Student: The target is a PilT protein domain protein from Pseudomonadota, with this sequence: MVISAVTYAELEYGVSAANDPEKERQHLVALVEDLPVAPFDRAAGCAYGPIRQATRDRRKNLDKLIAAHAVSLDVVLITNNLKDFARYPGLKTENWVESP

The starting minibinder is: SEVERMLENMKKSPTFQKYLKKNGIDFDEFVEGLDEESLKSLERFHYYLSKSASGKGHGIFFMRPENEGSAIIRRVKRKLKERQ

Backbone model:
Amino acid sequence: MVISAVTYAELEYGVSAANDPEKERQHLVALVEDLPVAPFDRAAGCAYGPIRQATRDRRKNLDKLIAAHAVSLDVVLITNNLKDFARYPGLKTENWVESP
Amino acid sequence: SEVERMLENMKKSPTFQKYLKKNGIDFDEFVEGLDEESLKSLERFHYYLSKSASGKGHGIFFMRPENEGSAIIRRVKRKLKERQ
Repeated sequence: MVISAVTYAELEYGVSAANDPEKERQHLVALVEDLPVAPFDRAAGCAYGPIRQATRDRRKNLDKLIAAHAVSLDVVLITNNLKDFARYPGLKTENWVESP
Repeated sequence: SEVERMLENMKKSPTFQKYLKKNGIDFDEFVEGLDEESLKSLERFHYYLSKSASGKGHGIFFMRPENEGSAIIRRVKRKLKERQ
């Protein structure tokens, strides 16, 4: 299991915005010790074009980058936000927090 | 507990079952092999998965089909091997 560098960037913002940034930093450091950060490479970028073209919502560009990254790696995205990811072509998703 | 619920959902996951099979373990062995460090990692997974940050960009984890990446699986295999 890995996390996208795009997700990591958002988690880094979450540290900066936290009520207790030092505590949130400790959580993030511990997380990435167990989960390598996958770089957003050229192949991920190649998958982005078709995904953005297929989706009309100009908002949620970070979600589109994450979706493109998962499609480029041919992996399943584990998320508690199935609705946000429901309509990206080629994207496979599962929720491990809540049952459908 | 929240982690126990997540484990039940992982048990039903075709993707997680395929991942375990590629690693030569079944779900019962996976649970048996969880040490304190691995349980803390699952708690962190749940924490981050549950924190939908304003509906933005929190497809948080990719489930890779390969044997690489997850320290939890390596710790589980190590613990199961030590029990023999």

All structures and binding changes here come from a computational model, and none is measured.

What happens in the first round, with proline in place of the binder's Thr15 and threonine in place of its Ala71?

Tutor: The design ranks about the same, so the starting sequence remains the template. Proline, in the second helix, still touches the target's Val76 and Glu94 but cannot donate threonine's hydrogen bond to the latter. Thr71 gains one to the backbone of target Glu33, while binder Asn9 loses two. Either these changes offset each other or they matter little.

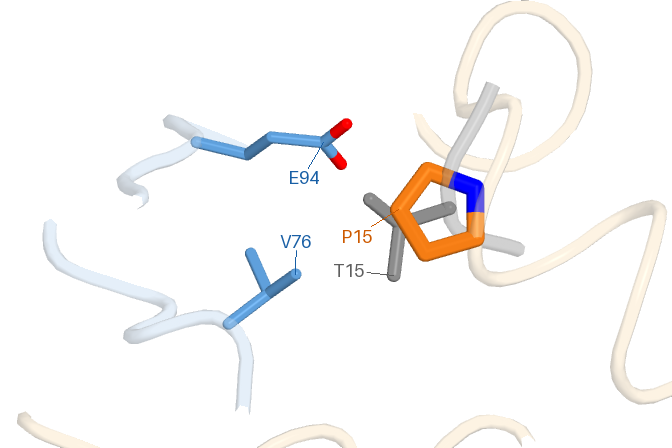
Proline in place of Thr15 near Val76 and Glu94, with the old side chain gray, the new one orange and target residues blue. Each close-up shows one of several predicted models, with close polar atoms joined by dashes; the text goes by what most predictions agree on, which may be fewer bonds.

Student: What about methionine in place of Phe45 and threonine in place of Ile60?

Tutor: This pair ranks better and becomes the template. In the fourth helix, flexible Met45 keeps the target's Met1 and Leu35 as neighbors and trades Leu31 for Trp96. In the loop before the binder's strand, Ile60 makes a backbone hydrogen bond with target Ile78; Thr60 instead hydrogen-bonds to Thr7 and rests against Leu77 and Phe85. Threonine's hydroxyl and methyl may suit that mixed surface, but either substitution could account for the gain.

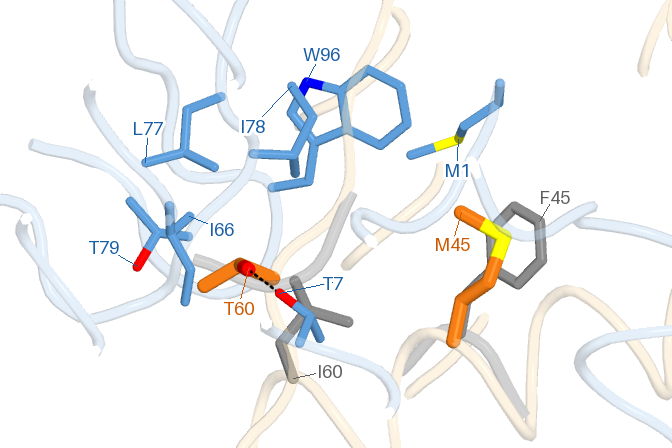
Threonine in place of Ile60 and methionine in place of Phe45, with target Met1, Thr7, Leu77 and Trp96.

Student: And isoleucine in place of Tyr47, with leucine in place of Phe62?

Tutor: Predicted binding is essentially unchanged, and the template stays. Ile47 gives up tyrosine's hydrogen bond to target Glu24. Phe62, on the strand, fills a largely hydrophobic pocket formed by the target's Val2, Ser4, Ile66, His69, Ala70, Leu73, Val75 and Leu77. Leucine reaches less of it but keeps Val2, His69, Ala70 and Leu77, which apparently suffices. New contacts by binder Arg44 and Tyr48 may also compensate.

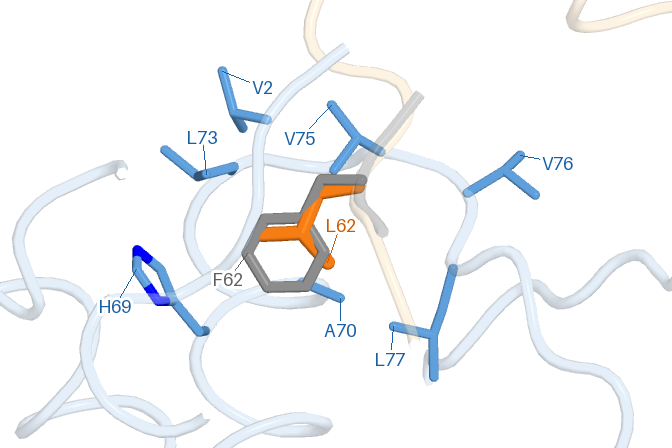
Leucine in place of Phe62 among target Val2, His69, Ala70 and Leu77.

Student: How does the design fare with tyrosine in place of Phe61 and leucine in place of Arg75?

Tutor: It ranks lower, so neither is kept. Tyr61 preserves the strand's backbone bond to target Ile78 but loses contact with Ile3 and Leu31, and its hydroxyl may be unwelcome on that oily patch. Leu75, in the fifth helix, cannot form arginine's salt bridge with target Asp34, although binder Arg44 picks one up. Both substitutions are plausible causes.

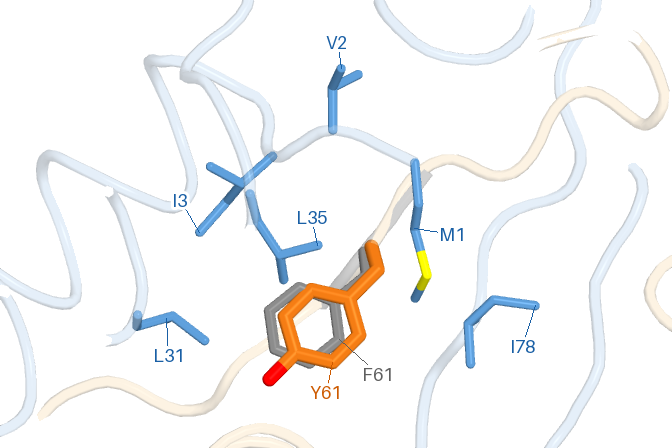
Tyrosine in place of Phe61, with target Met1, Ile3, Leu31, Leu35 and Ile78.

Student: Suppose we put serine in place of Phe61 and tryptophan in place of Phe62?

Tutor: That is predicted to weaken binding and is set aside. Both positions keep their backbone hydrogen bonds, but little serine abandons the packing against target Met1, Ile3, Leu31 and Leu35. Tryptophan, despite its size, no longer touches Ile66 or Ala70 in the target's pocket. Backbone pairing alone seems unable to make up for poorer side-chain fit.

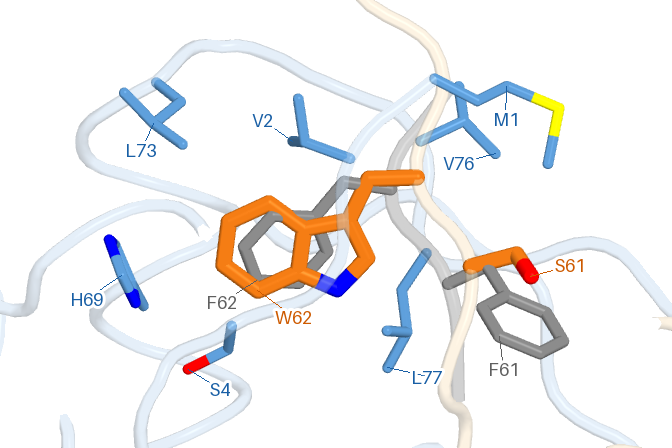
Tryptophan in place of Phe62 and serine in place of Phe61, near target Met1, Val2, His69 and Leu77.

Student: What comes of valine in place of Arg5 and leucine in place of Met10?

Tutor: The ranking hardly moves, leaving the template as it is. Both sit in the first helix. Val5 settles against target Val97, which arginine only grazes, and Leu10 takes over methionine's contact with Trp96, a swap of one hydrophobic side chain for another. Binder Asn9 meanwhile loses hydrogen bonds to target Val97 and Ser99 and gains one to the Glu98 backbone.

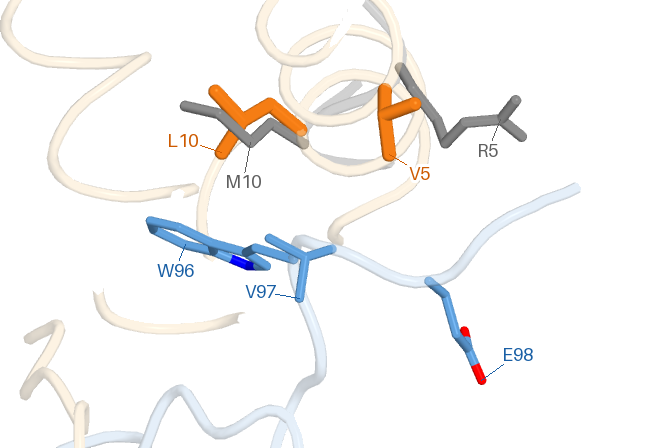
Valine in place of Arg5 and leucine in place of Met10, beside target Trp96, Val97 and Glu98.

Student: And threonine in place of Ser41, with leucine in place of Met63?

Tutor: The model finds this design more likely to bind, and it becomes the template, joining these substitutions to Met45 and Thr60. Thr41 hydrogen-bonds to target Asp34 just as serine does. Leu63, on the strand, retains the target's Met1 and Trp96 and the backbone bond to Val76, while losing Ile78. The contacts don't explain the gain. Leucine's lower flexibility might help, but neither substitution appears alone.

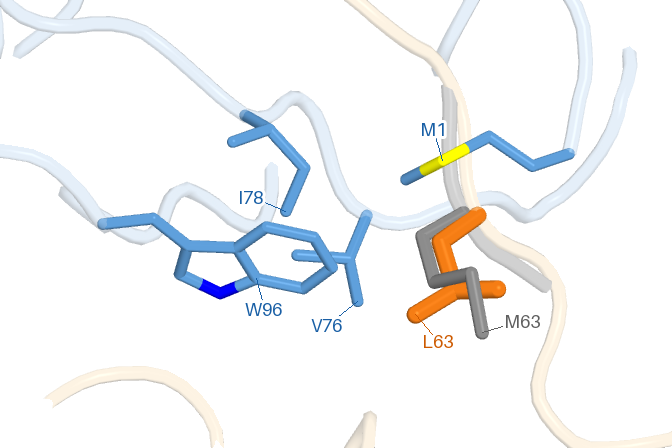
Leucine in place of Met63 among target Met1, Val76, Ile78 and Trp96.

Student: What about aspartate in place of Ser50 and arginine in place of Leu63?

Tutor: The pair ranks far worse and is dropped. Position 50 only brushes the target's Asn80 and Val97 with either side chain. Arg63 keeps the backbone bond to target Val76 but loses Trp96, and it brings a charge among hydrophobic residues with no salt bridge to offset it. That makes arginine the likelier cause.

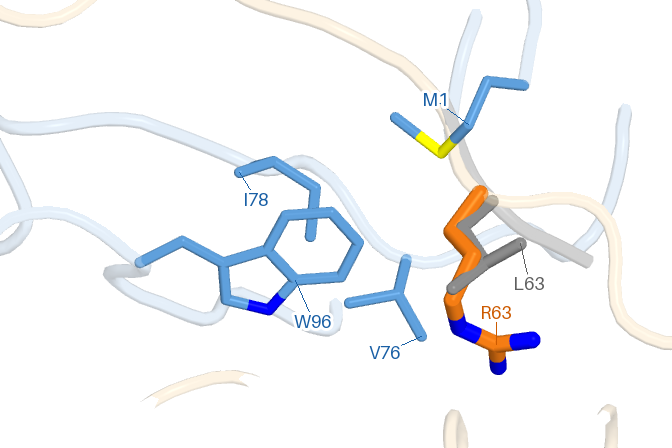
Arginine in place of Leu63, with target Met1, Val76, Ile78 and Trp96.

Student: How about lysine in place of Glu37 and glutamate in place of Phe62?

Tutor: Binding is predicted to be much weaker, so the template stands. Lys37, in the fourth helix, removes a negative charge near target Asp34 and forms a salt bridge with Glu33, which looks favorable. Glu62, however, loses the target's Ile66, His69 and Leu73. It finds a hydrogen bond to the Ser4 backbone, but burying a carboxylate in that pocket probably costs much more.

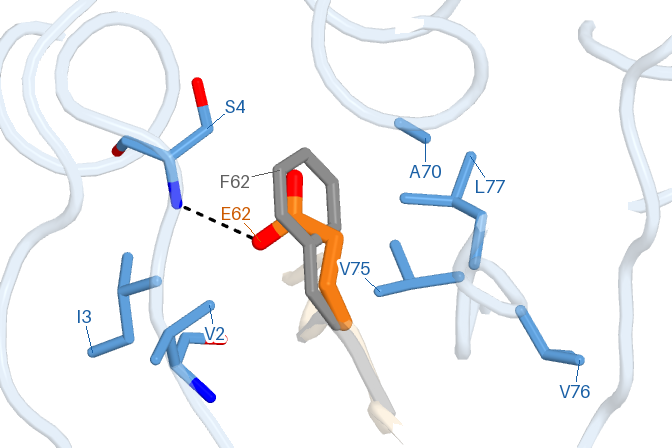
Glutamate in place of Phe62, with target Ser4, Ala70, Val75 and Leu77.

Student: And glutamate in place of Phe62 together with arginine in place of Lys51?

Tutor: This too ranks far lower and is not kept. Here Glu62 makes only glancing contact with the target and lacks the backbone bond to its Val2. Arg51, in the fourth helix, loses lysine's salt bridge with target Glu24. Two large drops with different companion substitutions point toward the glutamate they share.

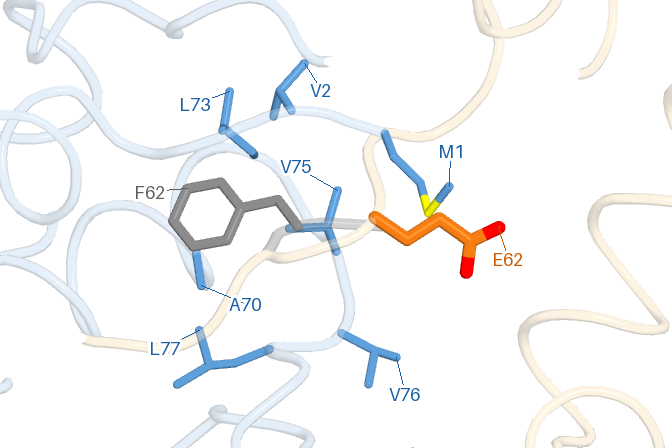
Glutamate in place of Phe62 near target Met1, Val2, Val75 and Val76.

Student: What do tryptophan in place of Met45 and lysine in place of Ser52 do?

Tutor: They leave the design ranking about level with the template, which stays. Trp45 touches the same target residues as methionine: Met1, Leu35 and Trp96. The site seems to accept a big ring without rewarding it. Ser52 only skims the target's Asn80 and Asn81, and lysine makes no lasting contact, so there is little to lose there.

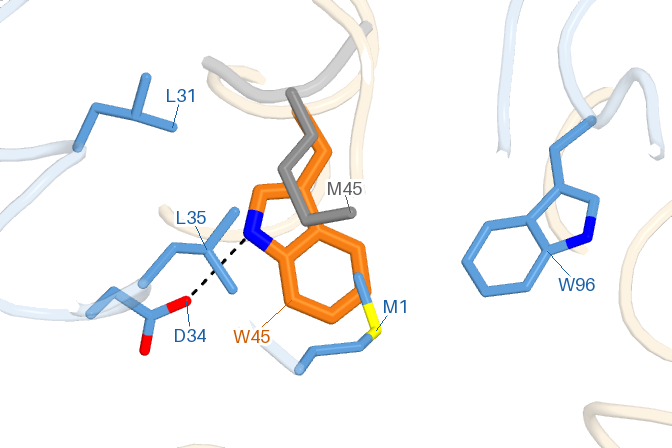
Tryptophan in place of Met45, with target Met1, Leu35 and Trp96.

Student: What about arginine in place of Lys51 and alanine in place of Ile72?

Tutor: The design ranks worse and is passed over. This time Arg51 preserves the salt bridge with target Glu24, and Ile72 has only a faint contact with Asp34 to lose, so the interface offers no clear explanation. Perhaps shrinking a side chain in the fifth helix loosens the binder's own packing.

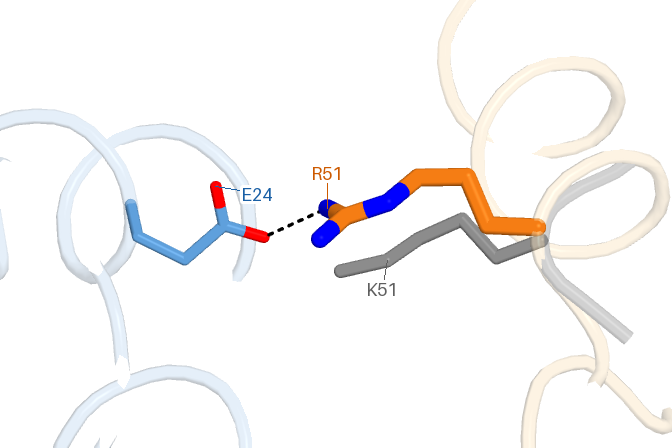
Arginine in place of Lys51 beside target Glu24.

Student: And alanine in place of Leu63, with tryptophan in place of Arg75?

Tutor: These are predicted to impair binding greatly, and neither carries forward. Ala63 keeps the backbone bond to target Val76 and touches Ile78, but loses Met1 and Trp96, probably leaving a gap. Trp75 forfeits the salt bridge with target Asp34 and finds no stable contact instead. Either loss could contribute.

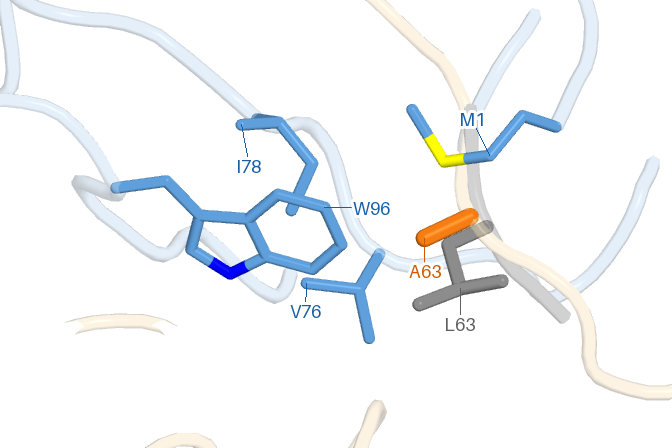
Alanine in place of Leu63 among target Met1, Val76, Ile78 and Trp96.

Student: What happens with histidine in place of Phe16 and leucine in place of Arg64?

Tutor: By the model, the design is less likely to bind, so the template holds. His16, in the second helix, still meets target Trp96, but with a smaller, more polar ring. Leu64, just past the strand, keeps target Val75 and adds Val2. With no contacts lost at either position, my tentative inference is that histidine suits Trp96, or the binder's core, less well.

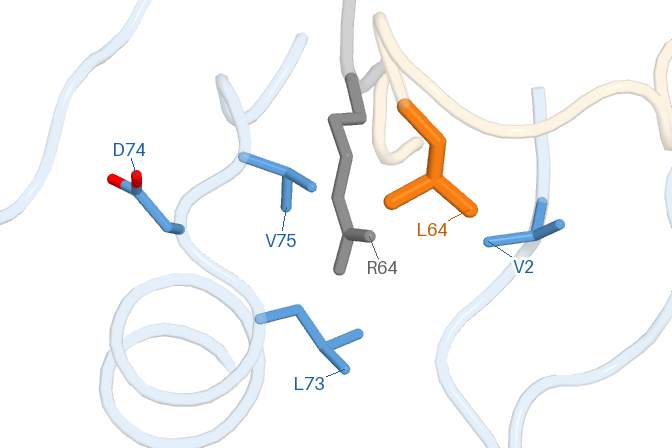
Leucine in place of Arg64, with target Val2 and Val75.

Student: How about phenylalanine in place of His58 and tyrosine in place of Arg75?

Tutor: The result ranks much lower and is discarded. In the loop before the strand, Phe58 lies against target Glu10 and Leu11, which histidine scarcely reaches. Tyr75 loses the salt bridge with target Asp34. All three replacements of Arg75 break that bridge and rank lower, suggesting that it matters, though each comes with another substitution.

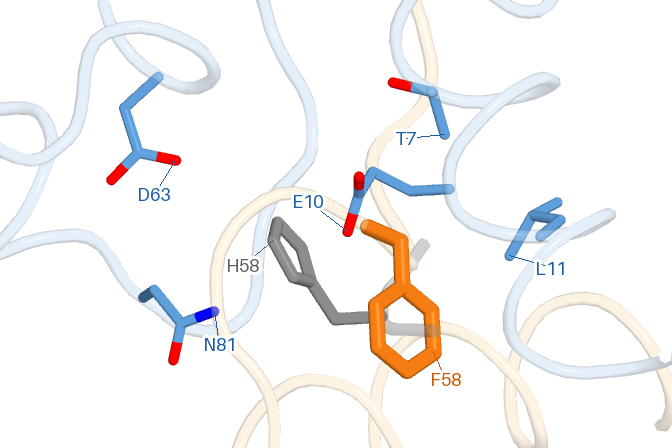
Phenylalanine in place of His58 near target Glu10 and Leu11.

Student: And leucine in place of Met45, with asparagine in place of Phe62?

Tutor: Predicted binding weakens sharply, and the template is unchanged. Leu45 keeps target Trp96 but loses Met1 and Leu35. Asn62 is left with only fleeting contacts and no backbone bond to target Val2, while binder Thr60 loses its hydrogen bond to target Thr7. The pocket seems to disfavor even an uncharged polar side chain, although Leu45 may share the cost.

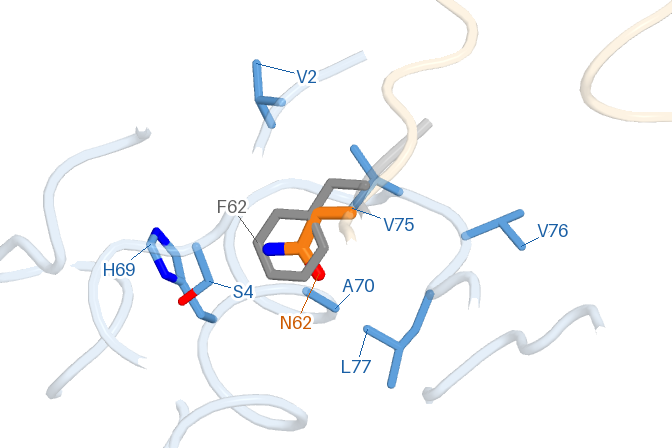
Asparagine in place of Phe62, with target Val2, Val75, Val76 and Leu77.

Student: What about isoleucine in place of Phe16 and glutamine in place of Arg44?

Tutor: That ranks worse, so it goes no further. Ile16 still touches target Trp96. Gln44, in the fourth helix, keeps the target's Ala30 and Leu31 and adds a hydrogen bond to His27. Yet removing its positive charge may hurt, as binder Glu37 now lies near the like-charged target Glu33. Both designs lacking Phe16 also rank lower, hinting that its large nonpolar ring is useful.

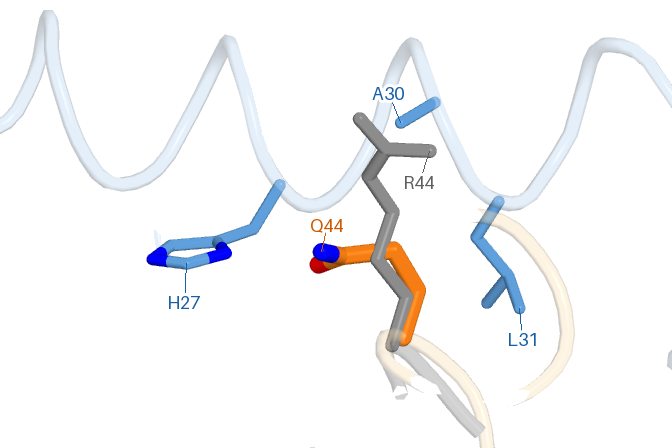
Glutamine in place of Arg44, with target His27, Ala30 and Leu31.

Student: And asparagine in place of Arg64, with methionine in place of Ile73?

Tutor: The model sees no real difference, and the template stays. Asn64 touches target Val75 as arginine does, so a positive charge seems unnecessary there. Position 73, in the fifth helix, has no persistent target contact with either side chain.

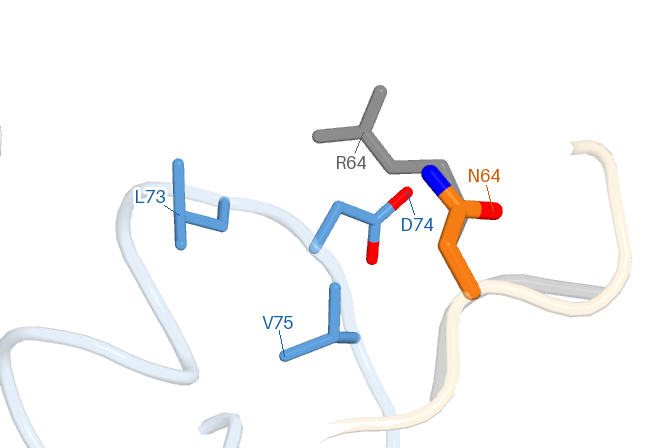
Asparagine in place of Arg64 near target Leu73, Asp74 and Val75.

Student: Which design is best overall?

Tutor: The template from round seven, carrying Thr41, Met45, Thr60 and Leu63. It ranks higher than the start and has a confidently predicted interface. Its sequence is: SEVERMLENMKKSPTFQKYLKKNGIDFDEFVEGLDEESLKTLERMHYYLSKSASGKGHGTFFLRPENEGSAIIRRVKRKLKERQ

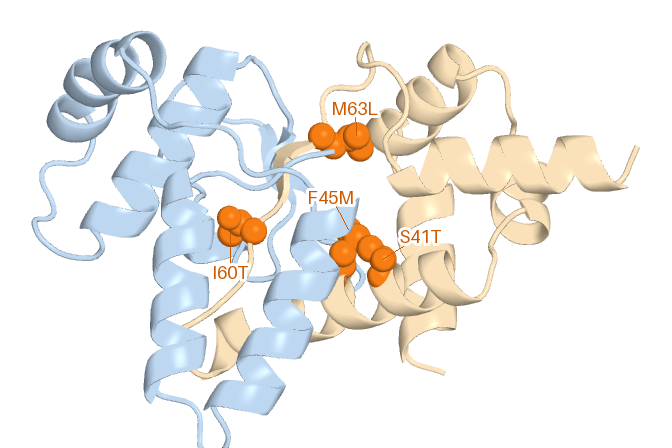
The final complex, with the target pale blue, the binder pale orange and side chains that differ from the start as orange spheres.

Student: So what does this target want from a binder?

Tutor: Paired substitutions leave individual credit uncertain, but the predictions favor a short strand that bonds to the backbone of target Val2, Val76 and Ile78 and carries three hydrophobic side chains. These are phenylalanine at binder position 61, phenylalanine or possibly leucine in the pocket at 62, and leucine at 63 against target Met1 and Trp96.

Around that strand, they favor binder Phe16 and Met45 against target Trp96, with tryptophan tolerated at 45. Polar partners complete the interface: binder Thr60 for target Thr7, and binder Thr41 and Arg75 for target Asp34.

The things to avoid are charged or polar residues at 62, a charged or tiny one at 63, serine or tyrosine at 61, and probably any loss of Arg75.